# Substitutions in an antibody against a Paenibacillus DUF4279 protein

Our target was a DUF4279 domain-containing protein from Paenibacillus.

Target sequence: MSLLSGACSLLIRGEGLDKESIDNNLKITHTGYIIKGQSIKHSKITAPKDVWTYEMKFQQDEKPSTVLRNLIMKLIPVKNYLYDDKFEDICIRMYLQSEWAQMYFDLSAAIIKVLAELNIRFEVSILSWGGVQE

Starting antibody Fv, with heavy (H:) and light (L:) chains each numbered sequentially: VH: QVQLVESGGGLVKPGGSLRLSCAASGFTFSDSYMNWVRQAPGKGLEWVGRIGIKFLGYTTDHAAPVKGRFAISRDDSENTLYLQMNSLKTEDTAVYYCTTGTKRDSRGYFEAFDVWGQGTMVTVSS VL: DIQMTQSPSSLSASVGDRVTITCRAGQSVGKFLNWYQQKPGKAPKLLIYAASSLQSGVPSRFSGSGSGTDFTLTISSLQREDFATYYCQQAYTGFSFGGGTKVEIK

Folding the sequences together gives this model.
Amino acid sequence: MSLLSGACSLLIRGEGLDKESIDNNLKITHTGYIIKGQSIKHSKITAPKDVWTYEMKFQQDEKPSTVLRNLIMKLIPVKNYLYDDKFEDICIRMYLQSEWAQMYFDLSAAIIKVLAELNIRFEVSILSWGGVQE
Amino acid sequence: QVQLVESGGGLVKPGGSLRLSCAASGFTFSDSYMNWVRQAPGKGLEWVGRIGIKFLGYTTDHAAPVKGRFAISRDDSENTLYLQMNSLKTEDTAVYYCTTGTKRDSRGYFEAFDVWGQGTMVTVSS
Amino acid sequence: DIQMTQSPSSLSASVGDRVTITCRAGQSVGKFLNWYQQKPGKAPKLLIYAASSLQSGVPSRFSGSGSGTDFTLTISSLQREDFATYYCQQAYTGFSFGGGTKVEIK
Repeated sequence: MSLLSGACSLLIRGEGLDKESIDNNLKITHTGYIIKGQSIKHSKITAPKDVWTYEMKFQQDEKPSTVLRNLIMKLIPVKNYLYDDKFEDICIRMYLQSEWAQMYFDLSAAIIKVLAELNIRFEVSILSWGGVQE
Repeated sequence: QVQLVESGGGLVKPGGSLRLSCAASGFTFSDSYMNWVRQAPGKGLEWVGRIGIKFLGYTTDHAAPVKGRFAISRDDSENTLYLQMNSLKTEDTAVYYCTTGTKRDSRGYFEAFDVWGQGTMVTVSS
Repeated sequence: DIQMTQSPSSLSASVGDRVTITCRAGQSVGKFLNWYQQKPGKAPKLLIYAASSLQSGVPSRFSGSGSGTDFTLTISSLQREDFATYYCQQAYTGFSFGGGTKVEIK
């Protein structure tokens, strides 16, 4: 049994994004919003663009593929809105975190086909704490 | 030789019911969103509804004039699309087409109906 | 449902004429606009998808342009087989059709 945690997120980047309009058109309330120029994580680096984020965290015992499917099901009905030229970048990000060095997740052929239909970049971000435990 | 063939049209009285079928061949039916489009005599085209694929829960969507009266279903094992029409009205008189299509190119995915049946006529008259 | 207004509703033209048909959406539909041709007694035939992309097998005299709310179908040199009714269709949310444009022999 893997102690895997994380989230699947939709990220939309651009300039002068209208977060309420995005919420209304996607029928999804953002979970995070970063304005261009905003400081990032106590660093001197500032956000180069506005970022609208909808994050779906993995619940206890949820497979990452289940959360990804649930996000996809929210996006398919409104996929044409996601192709709006005012959005400079759109991606689906799967964030995986584990106490173990080795992680596992899988994607069915059905998920891969529908990801291809969305035509949205898919990112995987991994944080492993394996090997730092005593 | 992609093909769609509608059947089940006919004469029905107002308030009646009718079930249309659409037999599909020559493509992977189970991967396709399927649609019904109608055309009243001498009138333009009107979208009736769509049904999605199994992975997405066979979700349906209907045009407002038929919502609650018409139901779309499919049988992927028989490559067949259905339209159940209830509480029929004279304004439902039309040729009913099943249709589908998706285009891909470097700009993205586009739903565009490039496969049509020949249609089946439904006449709602007292 | 997104209202689609198509004009003109009919026109008369001669073989060789340049024909222009317009379509206006009640709200932006981006590039998600299709054009169909329909001859009497036949099912519609897809001509243009995604505003400007020509469907396979469609002659190059057909072209589409526009994005957002305003779209145009152009037939650069009308042929005898082009006398038909033409429909625009938004494919952004739902699939509303325009009212059609009948192209007749002058």

Every structure and every change in binding was predicted by computation, and none was confirmed by measurement.

## H:L56→V

Let's begin in CDR-H2, where H:L56→V made predicted binding much weaker. The leucine had rested against I76 on a target helix. With valine, the antibody could not be placed reliably, so we had no new contacts to inspect. Valine is also hydrophobic, but it is shorter and may have fallen short of that surface.

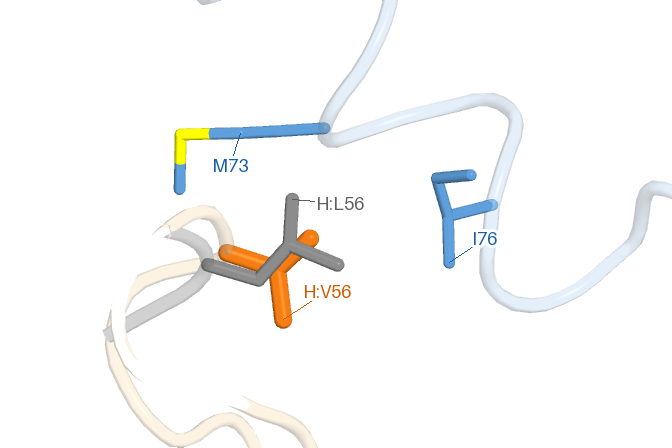
H:L56→V near target M73 and I76, with the old side chain in gray, the new one in orange and target residues in blue. Each close-up shows one of several predicted models, with close polar atoms joined by dashes; only those that persist from model to model count as bonds in the text.

## H:L56→F

With H:L56→F, predicted affinity was far lower than for the starting design, still the running best. Again the binding geometry was uncertain. A rigid aromatic ring may not have fitted where leucine met I76.

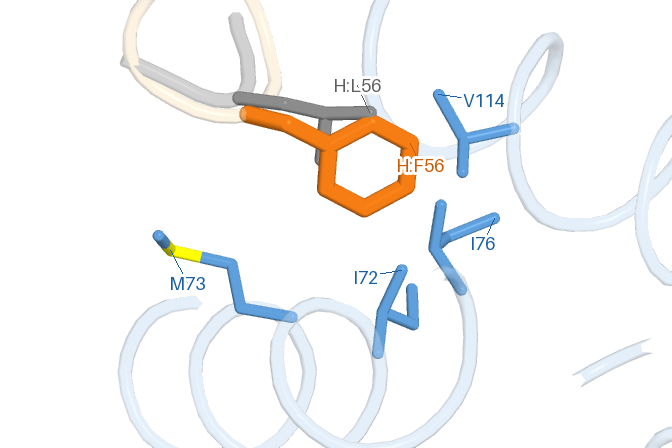
H:L56→F laid onto the earlier design's pose, with target I72, M73, I76 and V114.

## H:L56→G

H:L56→G was computed to be strongly unfavorable too, and gave no dependable model. Glycine removed the side chain that had met I76. Taken together, these substitutions suggested that the site needed leucine's particular size and shape, and the leucine stayed.

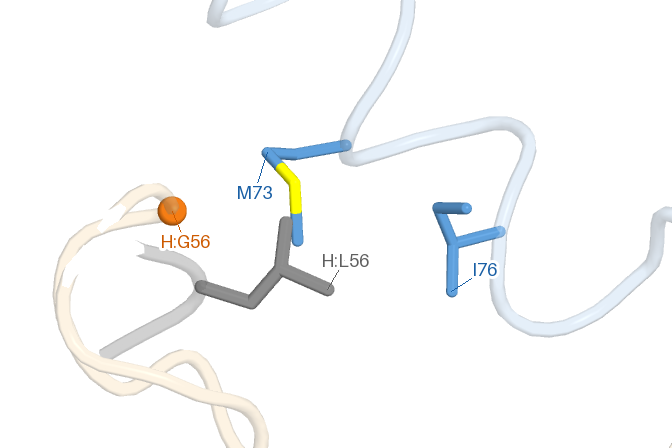
H:L56→G beside target M73 and I76.

## H:Y33→N and L:Y92→Q

Next came H:Y33→N in CDR-H1 with L:Y92→Q in CDR-L3, and the predicted effect was strongly negative. H:Y33 had only grazed target I76 and E117, while L:Y92 had lain against N80 and Y81 and made a backbone hydrogen bond to N80. The new complex was too uncertain to interpret. Trading rings for small amides plausibly cost packing surface, but we could not tell which mattered more. Neither was kept.

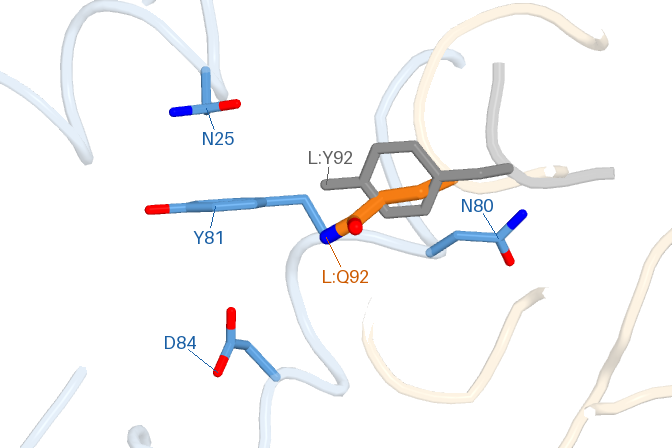
L:Y92→Q among target N25, N80, Y81 and D84.

## H:G52→L

Back in CDR-H2, H:G52→L gave stronger predicted binding. The glycine had made no lasting contact, whereas leucine brushed target I76 and P77, and H:Y33 now settled against I76. The added hydrocarbon probably helped fill a gap beside this nonpolar patch. This design became the running best.

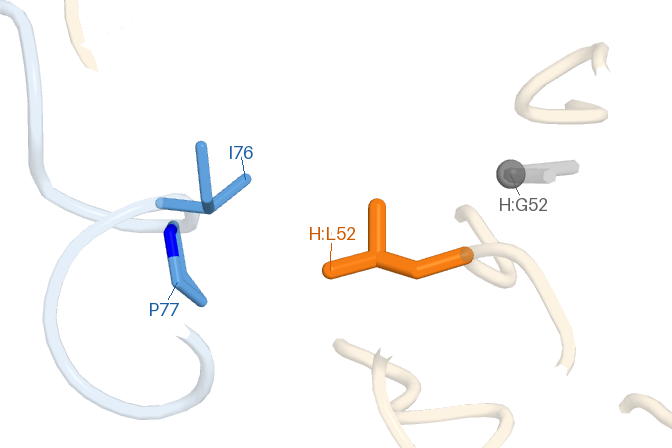
H:G52→L next to target I76 and P77.

## L:G30→N and L:T93→Q

Predicted affinity was higher again with L:G30→N in CDR-L1 and L:T93→Q in CDR-L3. Neither original residue had engaged the target steadily. The asparagine came lightly against Y83 and D85, and the glutamine still had no regular partner. Amides can hydrogen-bond to such a polar edge, but these faint contacts did little to explain the gain or assign it to either substitution. Both were carried forward.

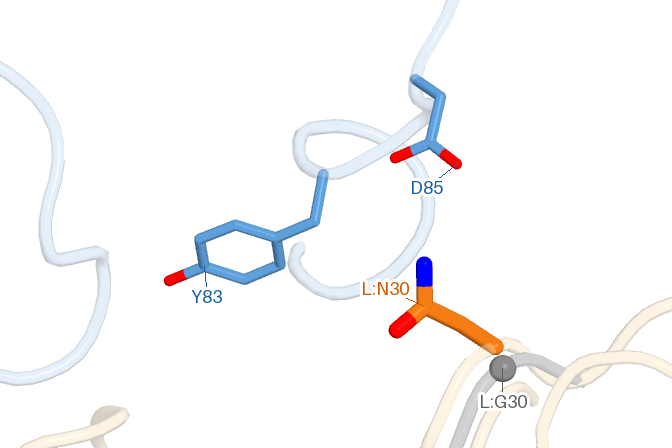
L:G30→N near target Y83 and D85.

## H:R107→G and H:E111→D

In CDR-H3, the pair H:R107→G and H:E111→D was computed to be favorable. The arginine had scarcely reached target N119, and glycine gave up that contact. Aspartate kept the glutamate's salt bridge to K79, although it sat near the like charge of E117.

Now look farther away. H:L56 gained contact with target V114, and L:Y92 exchanged its backbone hydrogen bond to N80 for a hydrogen bond to D84. The antibody may have seated itself a little differently, though neither substitution could take the credit alone. This became the running best.

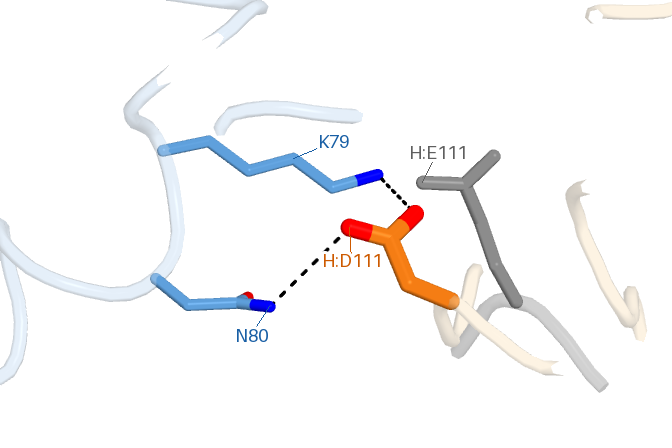
H:E111→D with target K79 and N80.

## H:R50→V

H:R50→V, in CDR-H2, left predicted binding much weaker than in the running best. The arginine had donated a hydrogen bond to the backbone of target P77. Valine, short and nonpolar, could not do so and lost steady contact. H:D111 was no longer close to E117, but any relief from that repulsion evidently did not compensate. Arginine was retained.

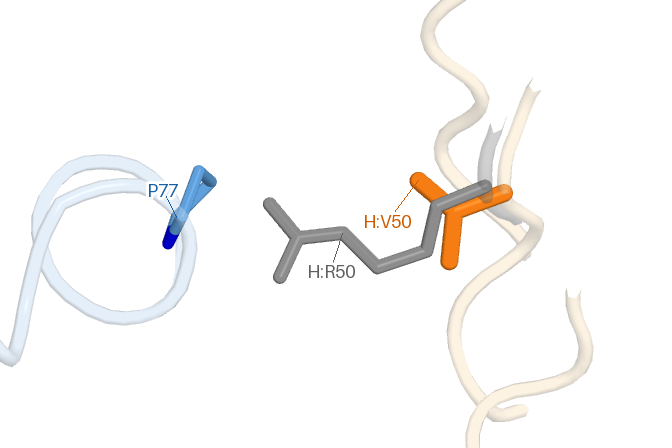
H:R50→V beside target P77.

## H:F55→M and L:Y92→L

For H:F55→M in CDR-H2 together with L:Y92→L, the predicted effect was negative. The phenylalanine had nestled against target R69, A110, I111 and V114, with a backbone hydrogen bond to R69, and methionine preserved all of this. The light-chain leucine still met N80 and Y81 but, lacking a hydroxyl, lost the hydrogen bond to D84. That loss was one possible cause, and a looser fit by flexible methionine was another. The pair was dropped.

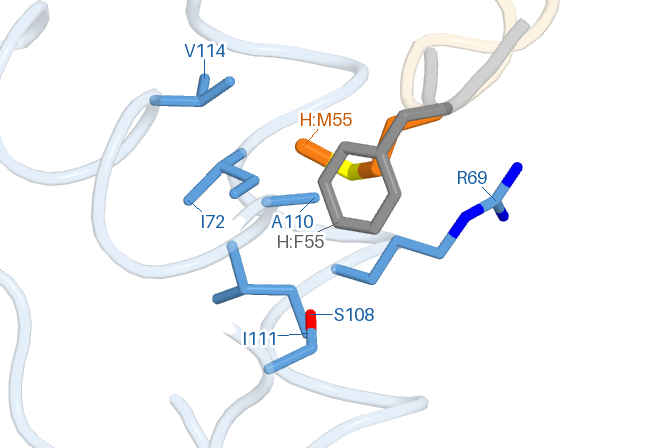
H:F55→M among target R69, I72, S108, A110, I111 and V114.

## H:Y33→H and L:N30→G

Combining H:Y33→H with the reversion L:N30→G lowered predicted affinity. In the running best, H:Y33 lay against target I76 and E117 and hydrogen-bonded to E117, while L:N30 by now hydrogen-bonded to the backbone of Y83. Histidine kept the bond to E117 but lost the packing, and glycine lost contact altogether. Either loss could have mattered, and neither substitution was kept.

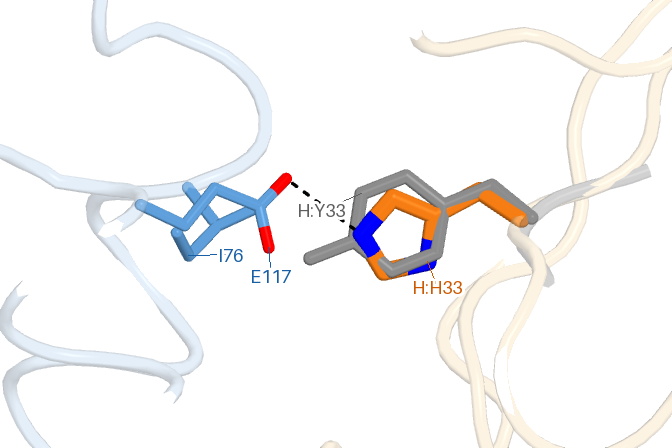
H:Y33→H near target I76 and E117.

## H:F55→D

On its own, H:F55→D was computed to be unfavorable. The backbone hydrogen bond to target R69 survived, but of the surface the ring had covered, aspartate reached only A110. You might expect an acid to pair with R69, yet no salt bridge appeared. A small charged group seemed poorly suited to this largely hydrophobic patch, and phenylalanine stayed.

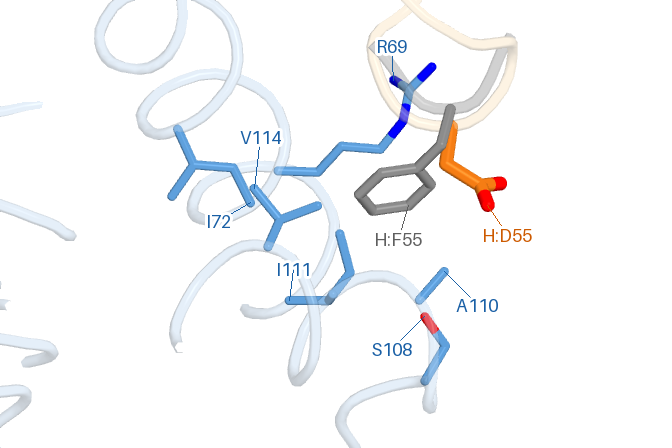
H:F55→D with target R69, I72, S108, A110, I111 and V114.

## H:F55→Y and L:F32→L

Predicted binding was much weaker with H:F55→Y and, in CDR-L1, L:F32→L. Tyrosine reproduced the heavy-chain phenylalanine's contacts. L:F32 had leaned on target N80 and Y83, and leucine held only N80. Losing the aromatic contact with Y83 was the visible difference, although the added hydroxyl at H:55 might also have carried a cost. The running best was unchanged.

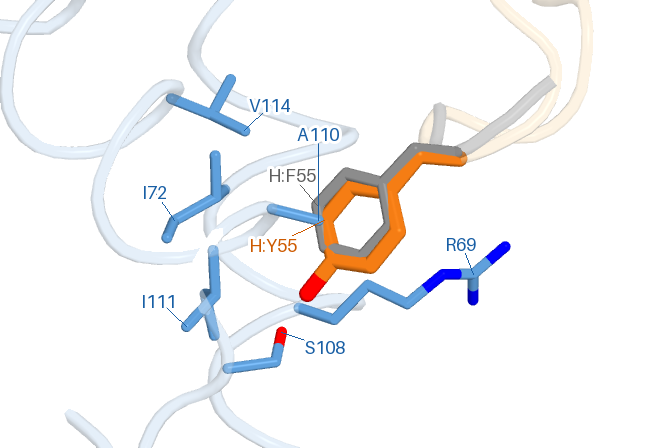
H:F55→Y against target R69, I72, S108, A110, I111 and V114.

## H:F55→M and L:Y92→K

Pairing H:F55→M with L:Y92→K had a negative predicted effect. Methionine again kept the phenylalanine's contacts. Lysine formed a salt bridge with target D84 and a backbone-to-backbone hydrogen bond with Y81, and it still lay against Y81 but no longer against N80. Meanwhile, H:L56 shifted from V114 to I72.

Notice that a new salt bridge did not guarantee a gain. Because methionine was never tried alone, its share of the decline remained unknown. This pair was also set aside.

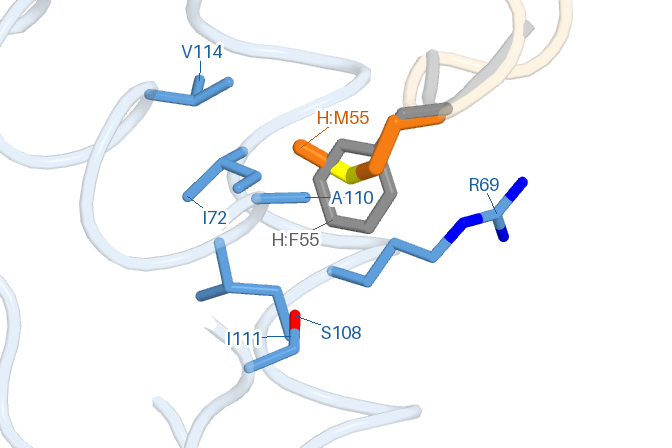
H:F55→M surrounded by target R69, I72, S108, A110, I111 and V114.

## H:Y33→M

With H:Y33→M alone, predicted affinity was lower, so tyrosine stayed. Methionine held neither the packing against target I76 and E117 nor the hydrogen bond to E117, and H:L56 lost V114. Tyrosine probably suited this spot by offering both a ring for the nonpolar surface and a hydroxyl for the acid.

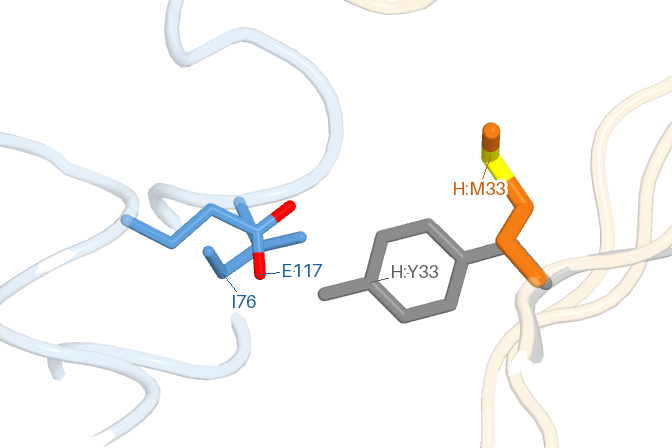
H:Y33→M beside target I76 and E117.

## The final design

The best design overall carried H:G52→L, H:R107→G, H:E111→D, L:G30→N and L:T93→Q. Its predicted binding was much stronger than at the start, and its interface was modelled with confidence.

Final sequence: VH: QVQLVESGGGLVKPGGSLRLSCAASGFTFSDSYMNWVRQAPGKGLEWVGRILIKFLGYTTDHAAPVKGRFAISRDDSENTLYLQMNSLKTEDTAVYYCTTGTKRDSGGYFDAFDVWGQGTMVTVSS VL: DIQMTQSPSSLSASVGDRVTITCRAGQSVNKFLNWYQQKPGKAPKLLIYAASSLQSGVPSRFSGSGSGTDFTLTISSLQREDFATYYCQQAYQGFSFGGGTKVEIK

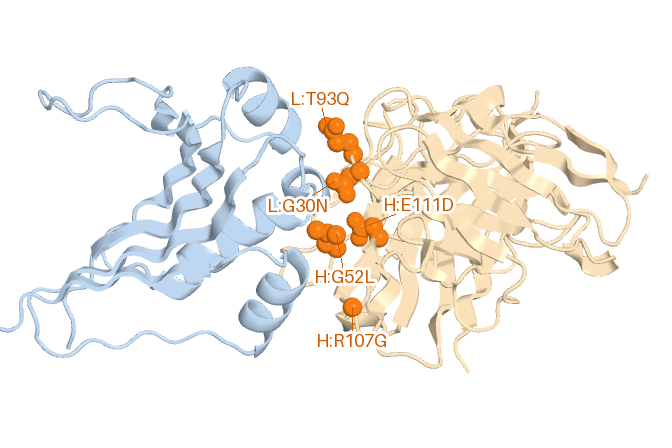
The whole final complex, with the target in pale blue, the antibody in pale orange and side chains that differ from the start as orange spheres.

## What this target wanted

So what did the predictions favor? On the target's nonpolar surface, they favored leucine at H:56 against M73, I76 and V114, leucine at H:52 against P77, and phenylalanine at H:55 against R69, A110, I111 and V114. Beside these, they favored tyrosine at H:33 for I76 and E117, and arginine at H:50 for the P77 backbone.

In the light chain, the preferred designs kept aromatic L:F32 against N80 and Y83, and L:Y92 against N80 and Y81 with a hydrogen bond to D84. The amides L:N30 and L:Q93 ended up bonded to the Y83 backbone and N25. All these positions were changed only in pairs, so the evidence was less direct.

An acid at H:111 paired with K79. The salt bridge from H:D31 to K113, the packing of H:Y109 on A116 and E117, and the backbone bond from L:A91 to N80 completed the interface, though those positions were never varied.

The predictions argued against shrinking or enlarging H:L56, putting an acid at H:55, giving up the hydrogen-bonding reach of H:R50, or replacing H:Y33 with a side chain that could not both pack and hydrogen-bond.